# Side-chain recognition between a minibinder and a putative lincosamide nucleotidyltransferase

The target is a putative lincosamide nucleotidyltransferase from Tetragenococcus halophilus, possibly a single domain of the full protein. Its site is a mostly helical surface that mixes aromatic and aliphatic side chains with amides and charged groups.

Target sequence: MCLVDKNGTLRQNLQILKESDINRRTTENIEQVYNNFLNAFLFGINVWKRGEHARALECLYYTQRFYLQLIRITEKTTNHWVNPFTQLENELSNKAYESFKKGTAPLKNEAIHEAYIHLLKSSKKILKQLGQEYSVTDFTQIIKEIEAYSLEN

Starting binder sequence: HMTLEEAIEEFEKILEEAEKSGDVSKFIPKLNKSFQKILQKLASSDDEELFEKALELFEMAIDLILMSQ

The 69-residue binder meets this surface with its second helix (positions 28 to 43 at the interface) and its third (48 to 66). All structures and binding effects described here are computed, not measured. Each variant is compared with the working design, the best one so far.

## p.Pro29Ser/p.Ala54Asn

Binder Pro29 grazes target Gln32, and binder Ala54 grazes target Phe43. The calculation disfavors the variant and finds no reliable pose. Such faint contacts do not explain the loss.

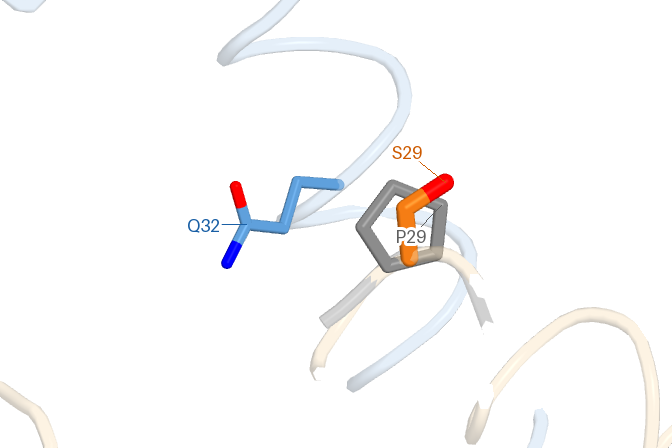
The p.Pro29Ser mutation near target Gln32, with the old side chain gray, the new one orange and target residues blue. Only one of the repeated predictions is pictured each time, with dashes for its possible hydrogen bonds; only those that persist from model to model count as bonds in the text.

## p.Glu19Trp/p.Glu48Gly

Binder Glu19, in the first helix, has no consistent partner, while Glu48 forms a salt bridge with target Arg50. A large loss is predicted, and the pose becomes uncertain. Glycine cannot form the bridge and may loosen the helix, though the tryptophan could also contribute.

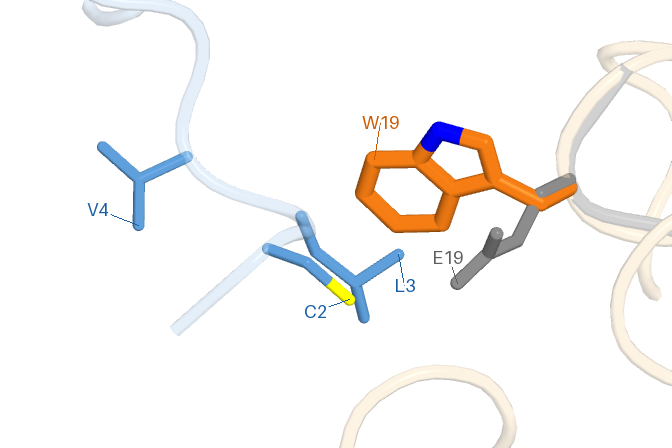
The p.Glu19Trp mutation, overlaid on the earlier pose, with target Cys2, Leu3 and Val4.

## p.Ile28Lys/p.Glu52Ile

Binder Ile28 rests against target Gln32. Binder Glu52 pairs with target Arg55 but also lies near the like-charged target Glu52. The variant is expected to be a much weaker binder, with no dependable pose. Losing the salt bridge or adding a charge at position 28 may outweigh any relief of repulsion.

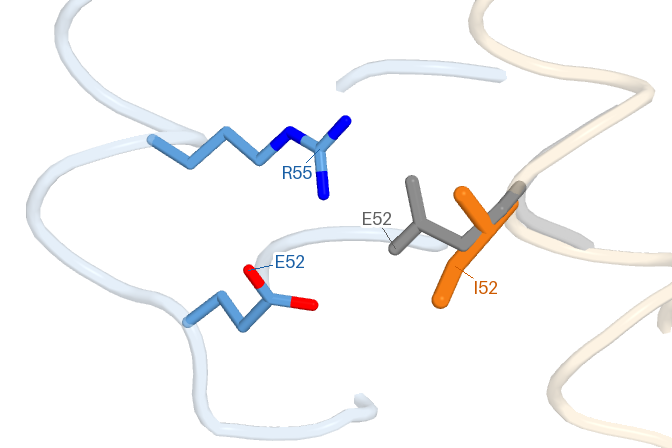
The p.Glu52Ile mutation, overlaid on the earlier pose, with target Glu52 and Arg55.

## p.Phe35Tyr/p.Leu55Gln

Binder Phe35 lies against target Asn39 and Phe43, and Leu55 against target Phe43 and Arg55. The predicted effect is strongly negative, and no pose is trustworthy. Both mutations bring polar groups toward the same target ring, where shedding water is probably costly.

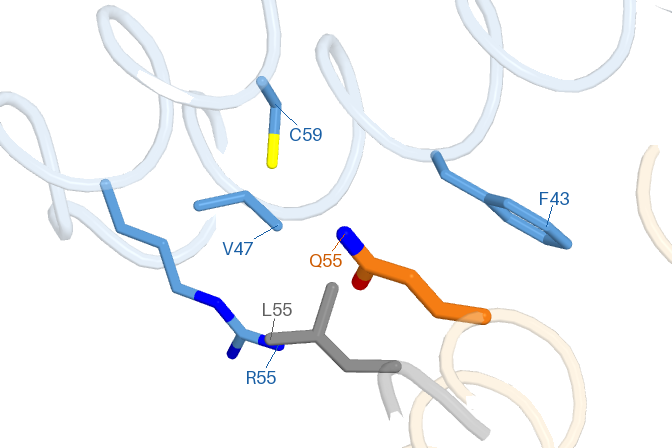
The p.Leu55Gln mutation with target Phe43, Val47, Arg55 and Cys59.

## p.Ile28Val/p.Leu55Tyr

Binder Ile28 contacts target Gln32, and Leu55 contacts target Phe43 and Arg55. This pair is predicted to be beneficial and becomes the working design.

Val28 keeps its predecessor's contact. Tyr55 keeps the leucine's partners, reaches target Cys59 and hydrogen-bonds to target Glu58. The broader ring is a plausible source of the gain, although it is not tested alone.

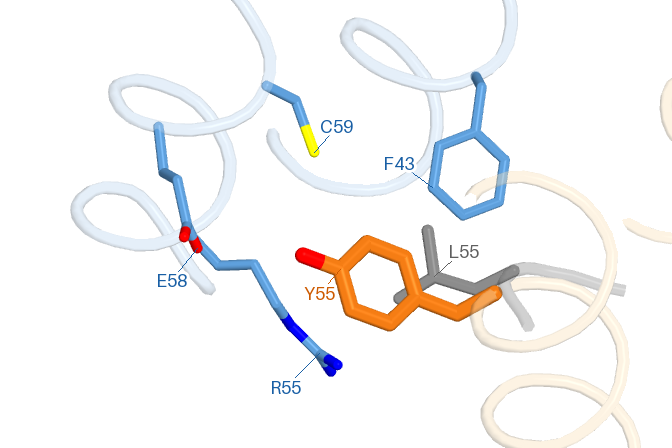
The p.Leu55Tyr mutation with target Phe43, Arg55, Glu58 and Cys59.

## p.Gln36Arg/p.Leu39Val

Binder Gln36 hydrogen-bonds to target Asn39, while Leu39 touches target Asn39, Leu42 and Phe43. The calculation strongly favors the variant, and both mutations are carried forward.

Arg36 hydrogen-bonds to target Asn39 and to both the side chain and backbone of target Asn35. Val39 stays against target Leu42 and Phe43 and gains a backbone hydrogen bond with target Asn46. Arginine's reach and multiple donors probably suit these amides, while the smaller valine may let the helix settle closer.

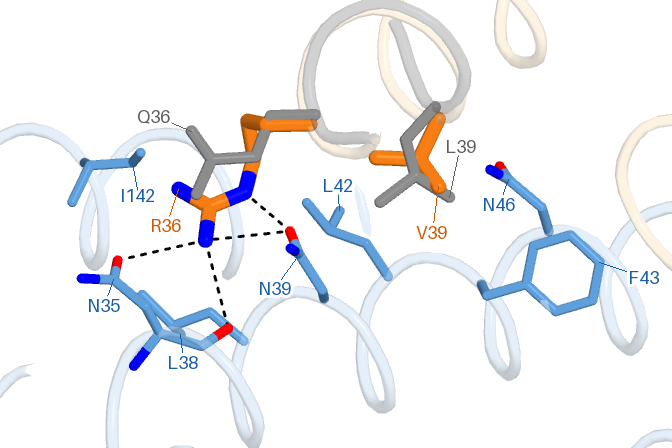
The p.Gln36Arg/p.Leu39Val mutations with target Asn35, Asn39, Leu42, Phe43 and Asn46.

## p.Gln40Phe/p.Ala43Met

Binder Gln40 has no lasting contact, and Ala43 touches target Tyr149. A gain is predicted, so this variant takes over as the working design.

Phe40 lies against target Leu42, Ile142 and Ile146, while Met43 retains target Tyr149. Covering this aliphatic patch with a nonpolar ring likely helps, though methionine may share the credit.

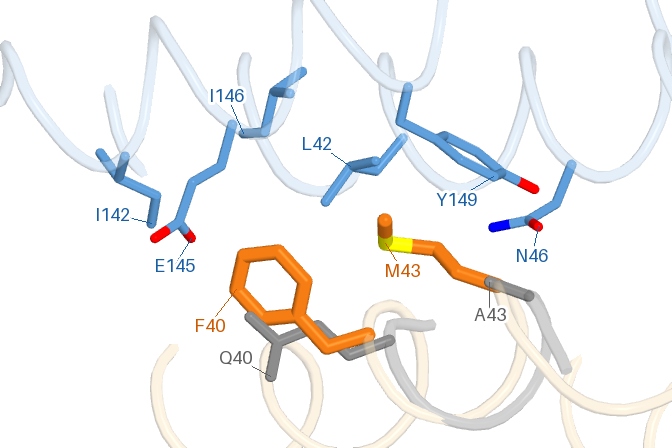
The p.Gln40Phe/p.Ala43Met mutations with target Leu42, Ile142, Ile146 and Tyr149.

## p.Arg36Ala/p.Ala54Asn

Binder Arg36 bonds to target Asn35 and Asn39 and now also touches target Ile142; Ala54 skims target Phe43. The variant is predicted to be highly deleterious and lacks a reliable pose. Alanine cannot replace arginine's side-chain bonds, but Asn54 is also suspect, having appeared in an earlier predicted loss.

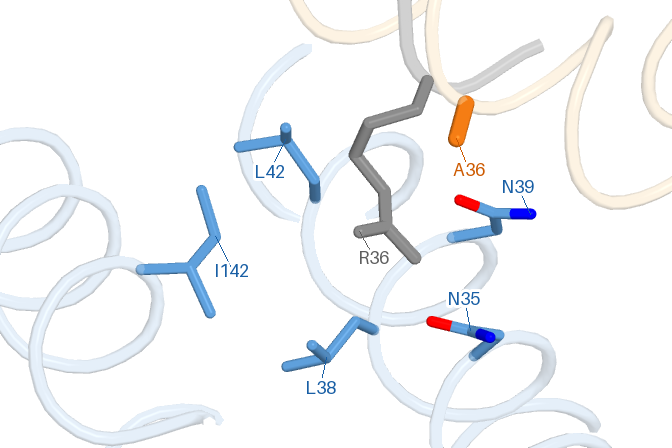
The p.Arg36Ala mutation with target Asn35, Asn39 and Ile142.

## p.Tyr55Phe/p.Gln69Val

Binder Tyr55 contacts target Phe43, Val47, Arg55 and Cys59. The binder's terminal Gln69 hydrogen-bonds to the target's Gln69. The predicted effect is negative.

Phe55 keeps the same packing partners. Val69 gives up the glutamine bond, instead touching target Trp81 and making a backbone hydrogen bond with target Arg24. The missing amide may matter, as may the hydroxyl, although Tyr55's earlier bond to target Glu58 is not a constant feature.

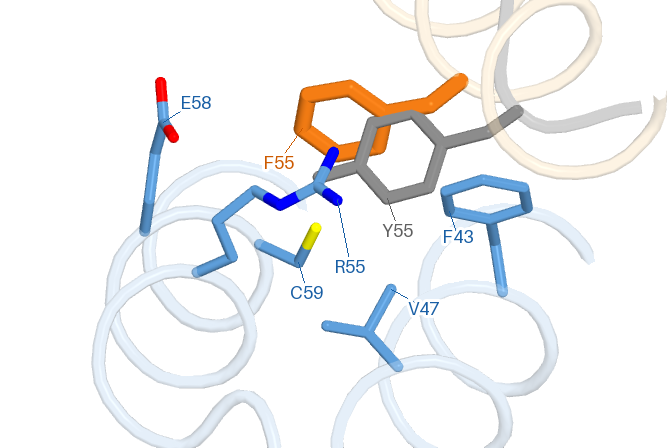
The p.Tyr55Phe mutation with target Phe43, Val47, Arg55, Glu58 and Cys59.

## p.Arg36Tyr/p.Leu42Lys

Binder Arg36 bridges target Asn35 and Asn39, and binder Leu42 leans on target Phe43. The calculation strongly disfavors this pair.

Tyr36 packs widely and still bonds to target Asn35, but loses the hydrogen bonds to that residue's backbone and to target Asn39. Lys42 turns from target Phe43 to Tyr149, which binder Met43 leaves. Extra packing apparently cannot offset these changes.

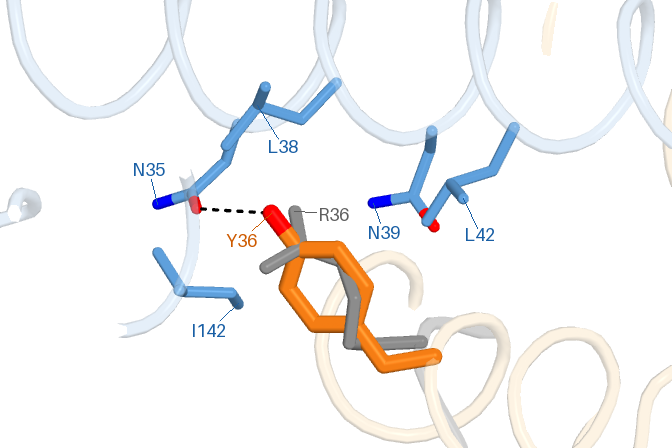
The p.Arg36Tyr mutation with target Asn35, Leu38, Asn39, Leu42 and Ile142.

## p.Phe51Gln/p.Phe58Val

Binder Phe51 covers target Val47 and Arg50, while Phe58 spans target Ala40, Phe43 and Tyr62. Much weaker binding is expected.

Gln51 finds no regular partner, and Val58 reaches only target Phe43. Binder Val39 and Leu42 also lose that ring, suggesting that removing the two phenylalanines unsettles packing on the neighboring helix.

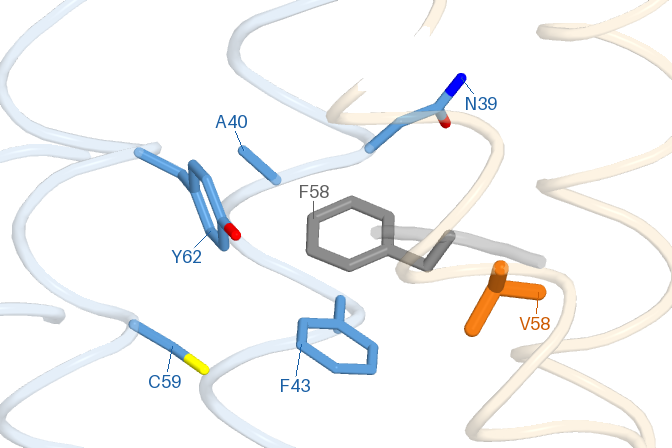
The p.Phe58Val mutation with target Ala40, Phe43 and Tyr62.

## p.Phe58Leu/p.Gln69Leu

Binder Phe58 sits among target Ala40, Phe43 and Tyr62, and binder Gln69 bonds to the target's Gln69. The result is a large predicted loss.

Leu58 keeps only target Phe43, and Leu69 merely brushes its surroundings. Hydrophobicity alone seems insufficient at position 58, although the lost terminal bond confounds the comparison.

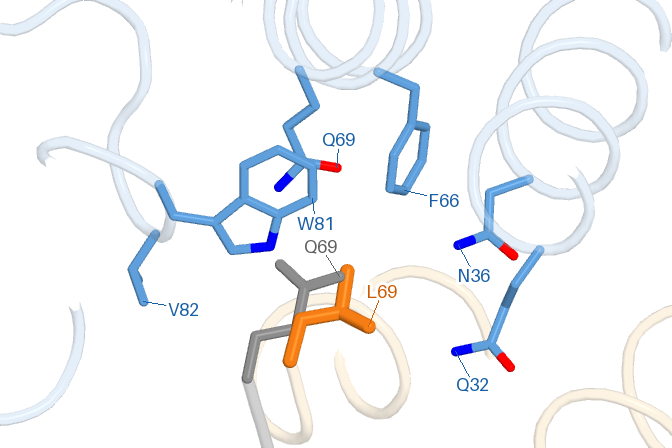
The p.Gln69Leu mutation with target Gln32, Asn36, Gln69, Trp81 and Val82.

## p.Asn32Ile/p.Ile62Gln

Binder Asn32 touches target Asn35 and hydrogen-bonds to target Asn36 and Asn39. Binder Ile62 contacts target Tyr62 and Phe66. The variant is expected to be a stronger binder and becomes the working design.

Ile32 packs along target Gln32, Asn35 and Asn36, keeping a backbone bond with target Asn39. Gln62 retains both aromatic partners, and binder Ile65 replaces Leu66 against target Phe66. Close fit may be worth more here than the surrendered side-chain bonds, which compete with water.

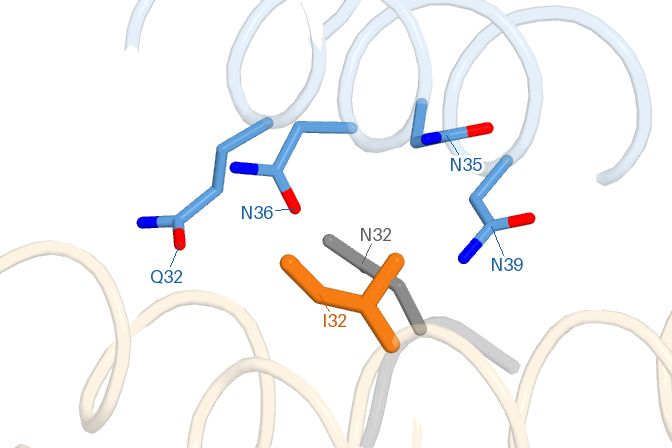
The p.Asn32Ile mutation with target Gln32, Asn35, Asn36 and Asn39.

## p.Phe35His/p.Phe40Lys

Binder Phe35 touches target Asn39 and Phe43, and Phe40 covers target Leu42, Ile142 and Ile146. These mutations are predicted to be deleterious.

His35 keeps only target Asn39, while Lys40 trades the aliphatic patch for a salt bridge with target Glu145. The ion pair probably does not repay the nonpolar contact lost at the two positions.

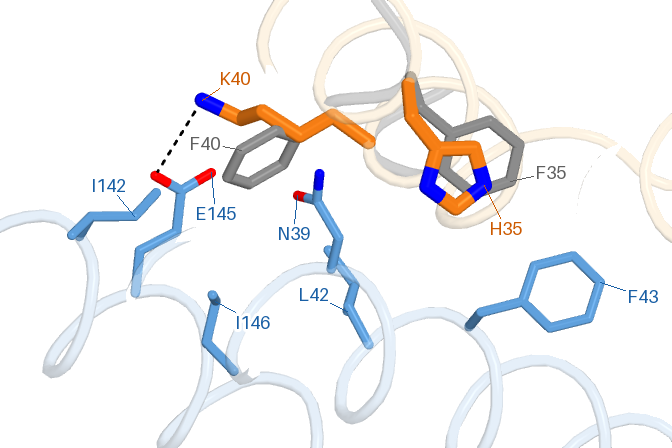
The p.Phe35His/p.Phe40Lys mutations with target Asn39, Phe43, Ile142, Glu145 and Ile146.

## p.Arg36Gln/p.Phe58Ile

Binder Arg36 engages target Asn35, Asn39 and Ile142, and Phe58 engages target Ala40, Phe43 and Tyr62. The predicted effect is sharply negative, with no credible pose. Gln36 is compatible with a pose in the starting design, so its return alone may not explain this; isoleucine probably also fails to fill the ring's place.

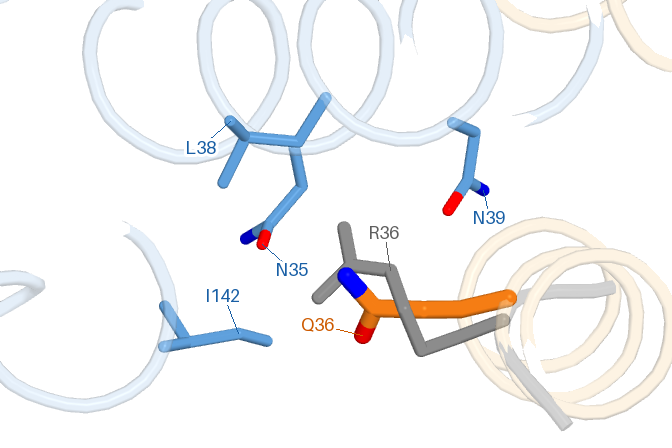
The p.Arg36Gln mutation, overlaid on the earlier pose, with target Asn35, Leu38, Asn39 and Ile142.

## p.Pro29Ile/p.Leu42Asp

Binder Pro29 lightly touches target Gln32, and binder Leu42 rests on target Phe43. The variant is heavily disfavored by the calculation.

Ile29 remains peripheral. Asp42 leaves target Phe43 and only grazes target Tyr149, while binder Met43 shifts away from target Leu42 and Tyr149. Together with the lysine variant, this suggests that charge of either sign suits position 42 poorly.

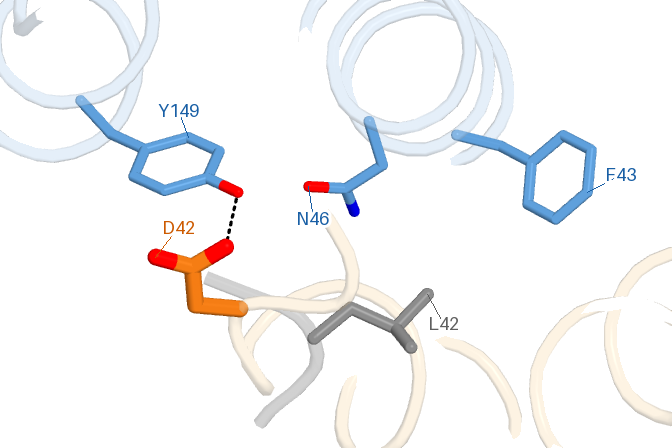
The p.Leu42Asp mutation with target Phe43, Asn46 and Tyr149.

## p.Phe51Leu/p.Gln69Glu

Binder Phe51 lies over target Val47 and Arg50, while binder Gln69 bonds to target Gln69 and touches target Trp81. The calculation predicts a large loss.

Leu51 keeps only target Arg50. Glu69 exchanges its former partners for a salt bridge with target Arg65 and a backbone bond with target Arg24. Binder Val39 also loses target Phe43, and Phe40 loses target Ile146, so the new ion pair may be outweighed by looser packing.

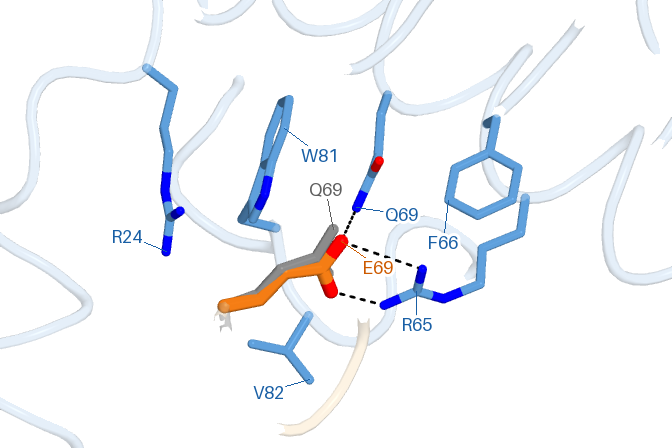
The p.Gln69Glu mutation with target Arg24, Arg65, Gln69 and Trp81.

## The resulting design

The best design carries p.Ile28Val/p.Asn32Ile/p.Gln36Arg/p.Leu39Val/p.Gln40Phe/p.Ala43Met/p.Leu55Tyr/p.Ile62Gln. It is expected to be a much stronger binder than the starting design, and its interface is modelled with confidence.

Its sequence: HMTLEEAIEEFEKILEEAEKSGDVSKFVPKLIKSFRKIVFKLMSSDDEELFEKAYELFEMAQDLILMSQ

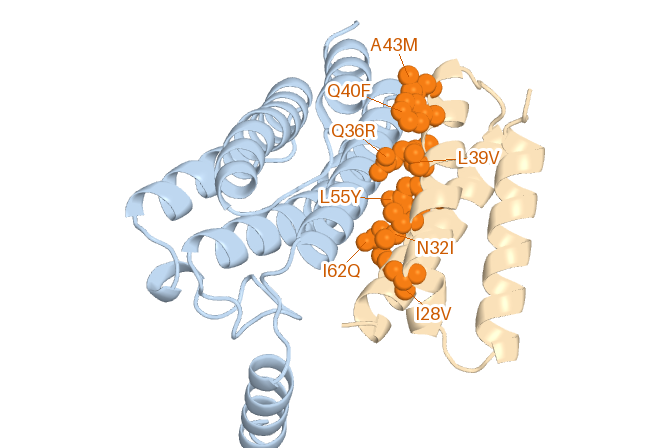
The whole complex, with the target pale blue, the binder pale orange and side chains that differ from the start as orange spheres.

## What the target asks of a binder

Because the mutations come in pairs, individual preferences remain inferences. The predictions favor a largely nonpolar collar around target Phe43, made of binder Phe35, Val39, Leu42, Tyr55 and Phe58. They favor further rings at binder position 51, over target Val47 and Arg50, and at position 40, over target Leu42, Ile142 and Ile146, with Met43 reaching target Tyr149.

At the target's Asn35 and Asn39, they favor the long hydrogen-bond donor Arg36 beside a closely packed Ile32. Binder Gln62 is accommodated against target Tyr62 and Phe66. The favored designs also retain acidic residues at 48 and 52, near target Arg50 and Arg55, and a neutral amide at 69.

The predictions argue against shrinking the rings at binder positions 51 and 58, replacing Arg36, adding polarity at 35 or 54, putting glutamine at 55, or placing charge at 40 or 42. Above all, they disfavor giving up nonpolar packing for a new salt bridge.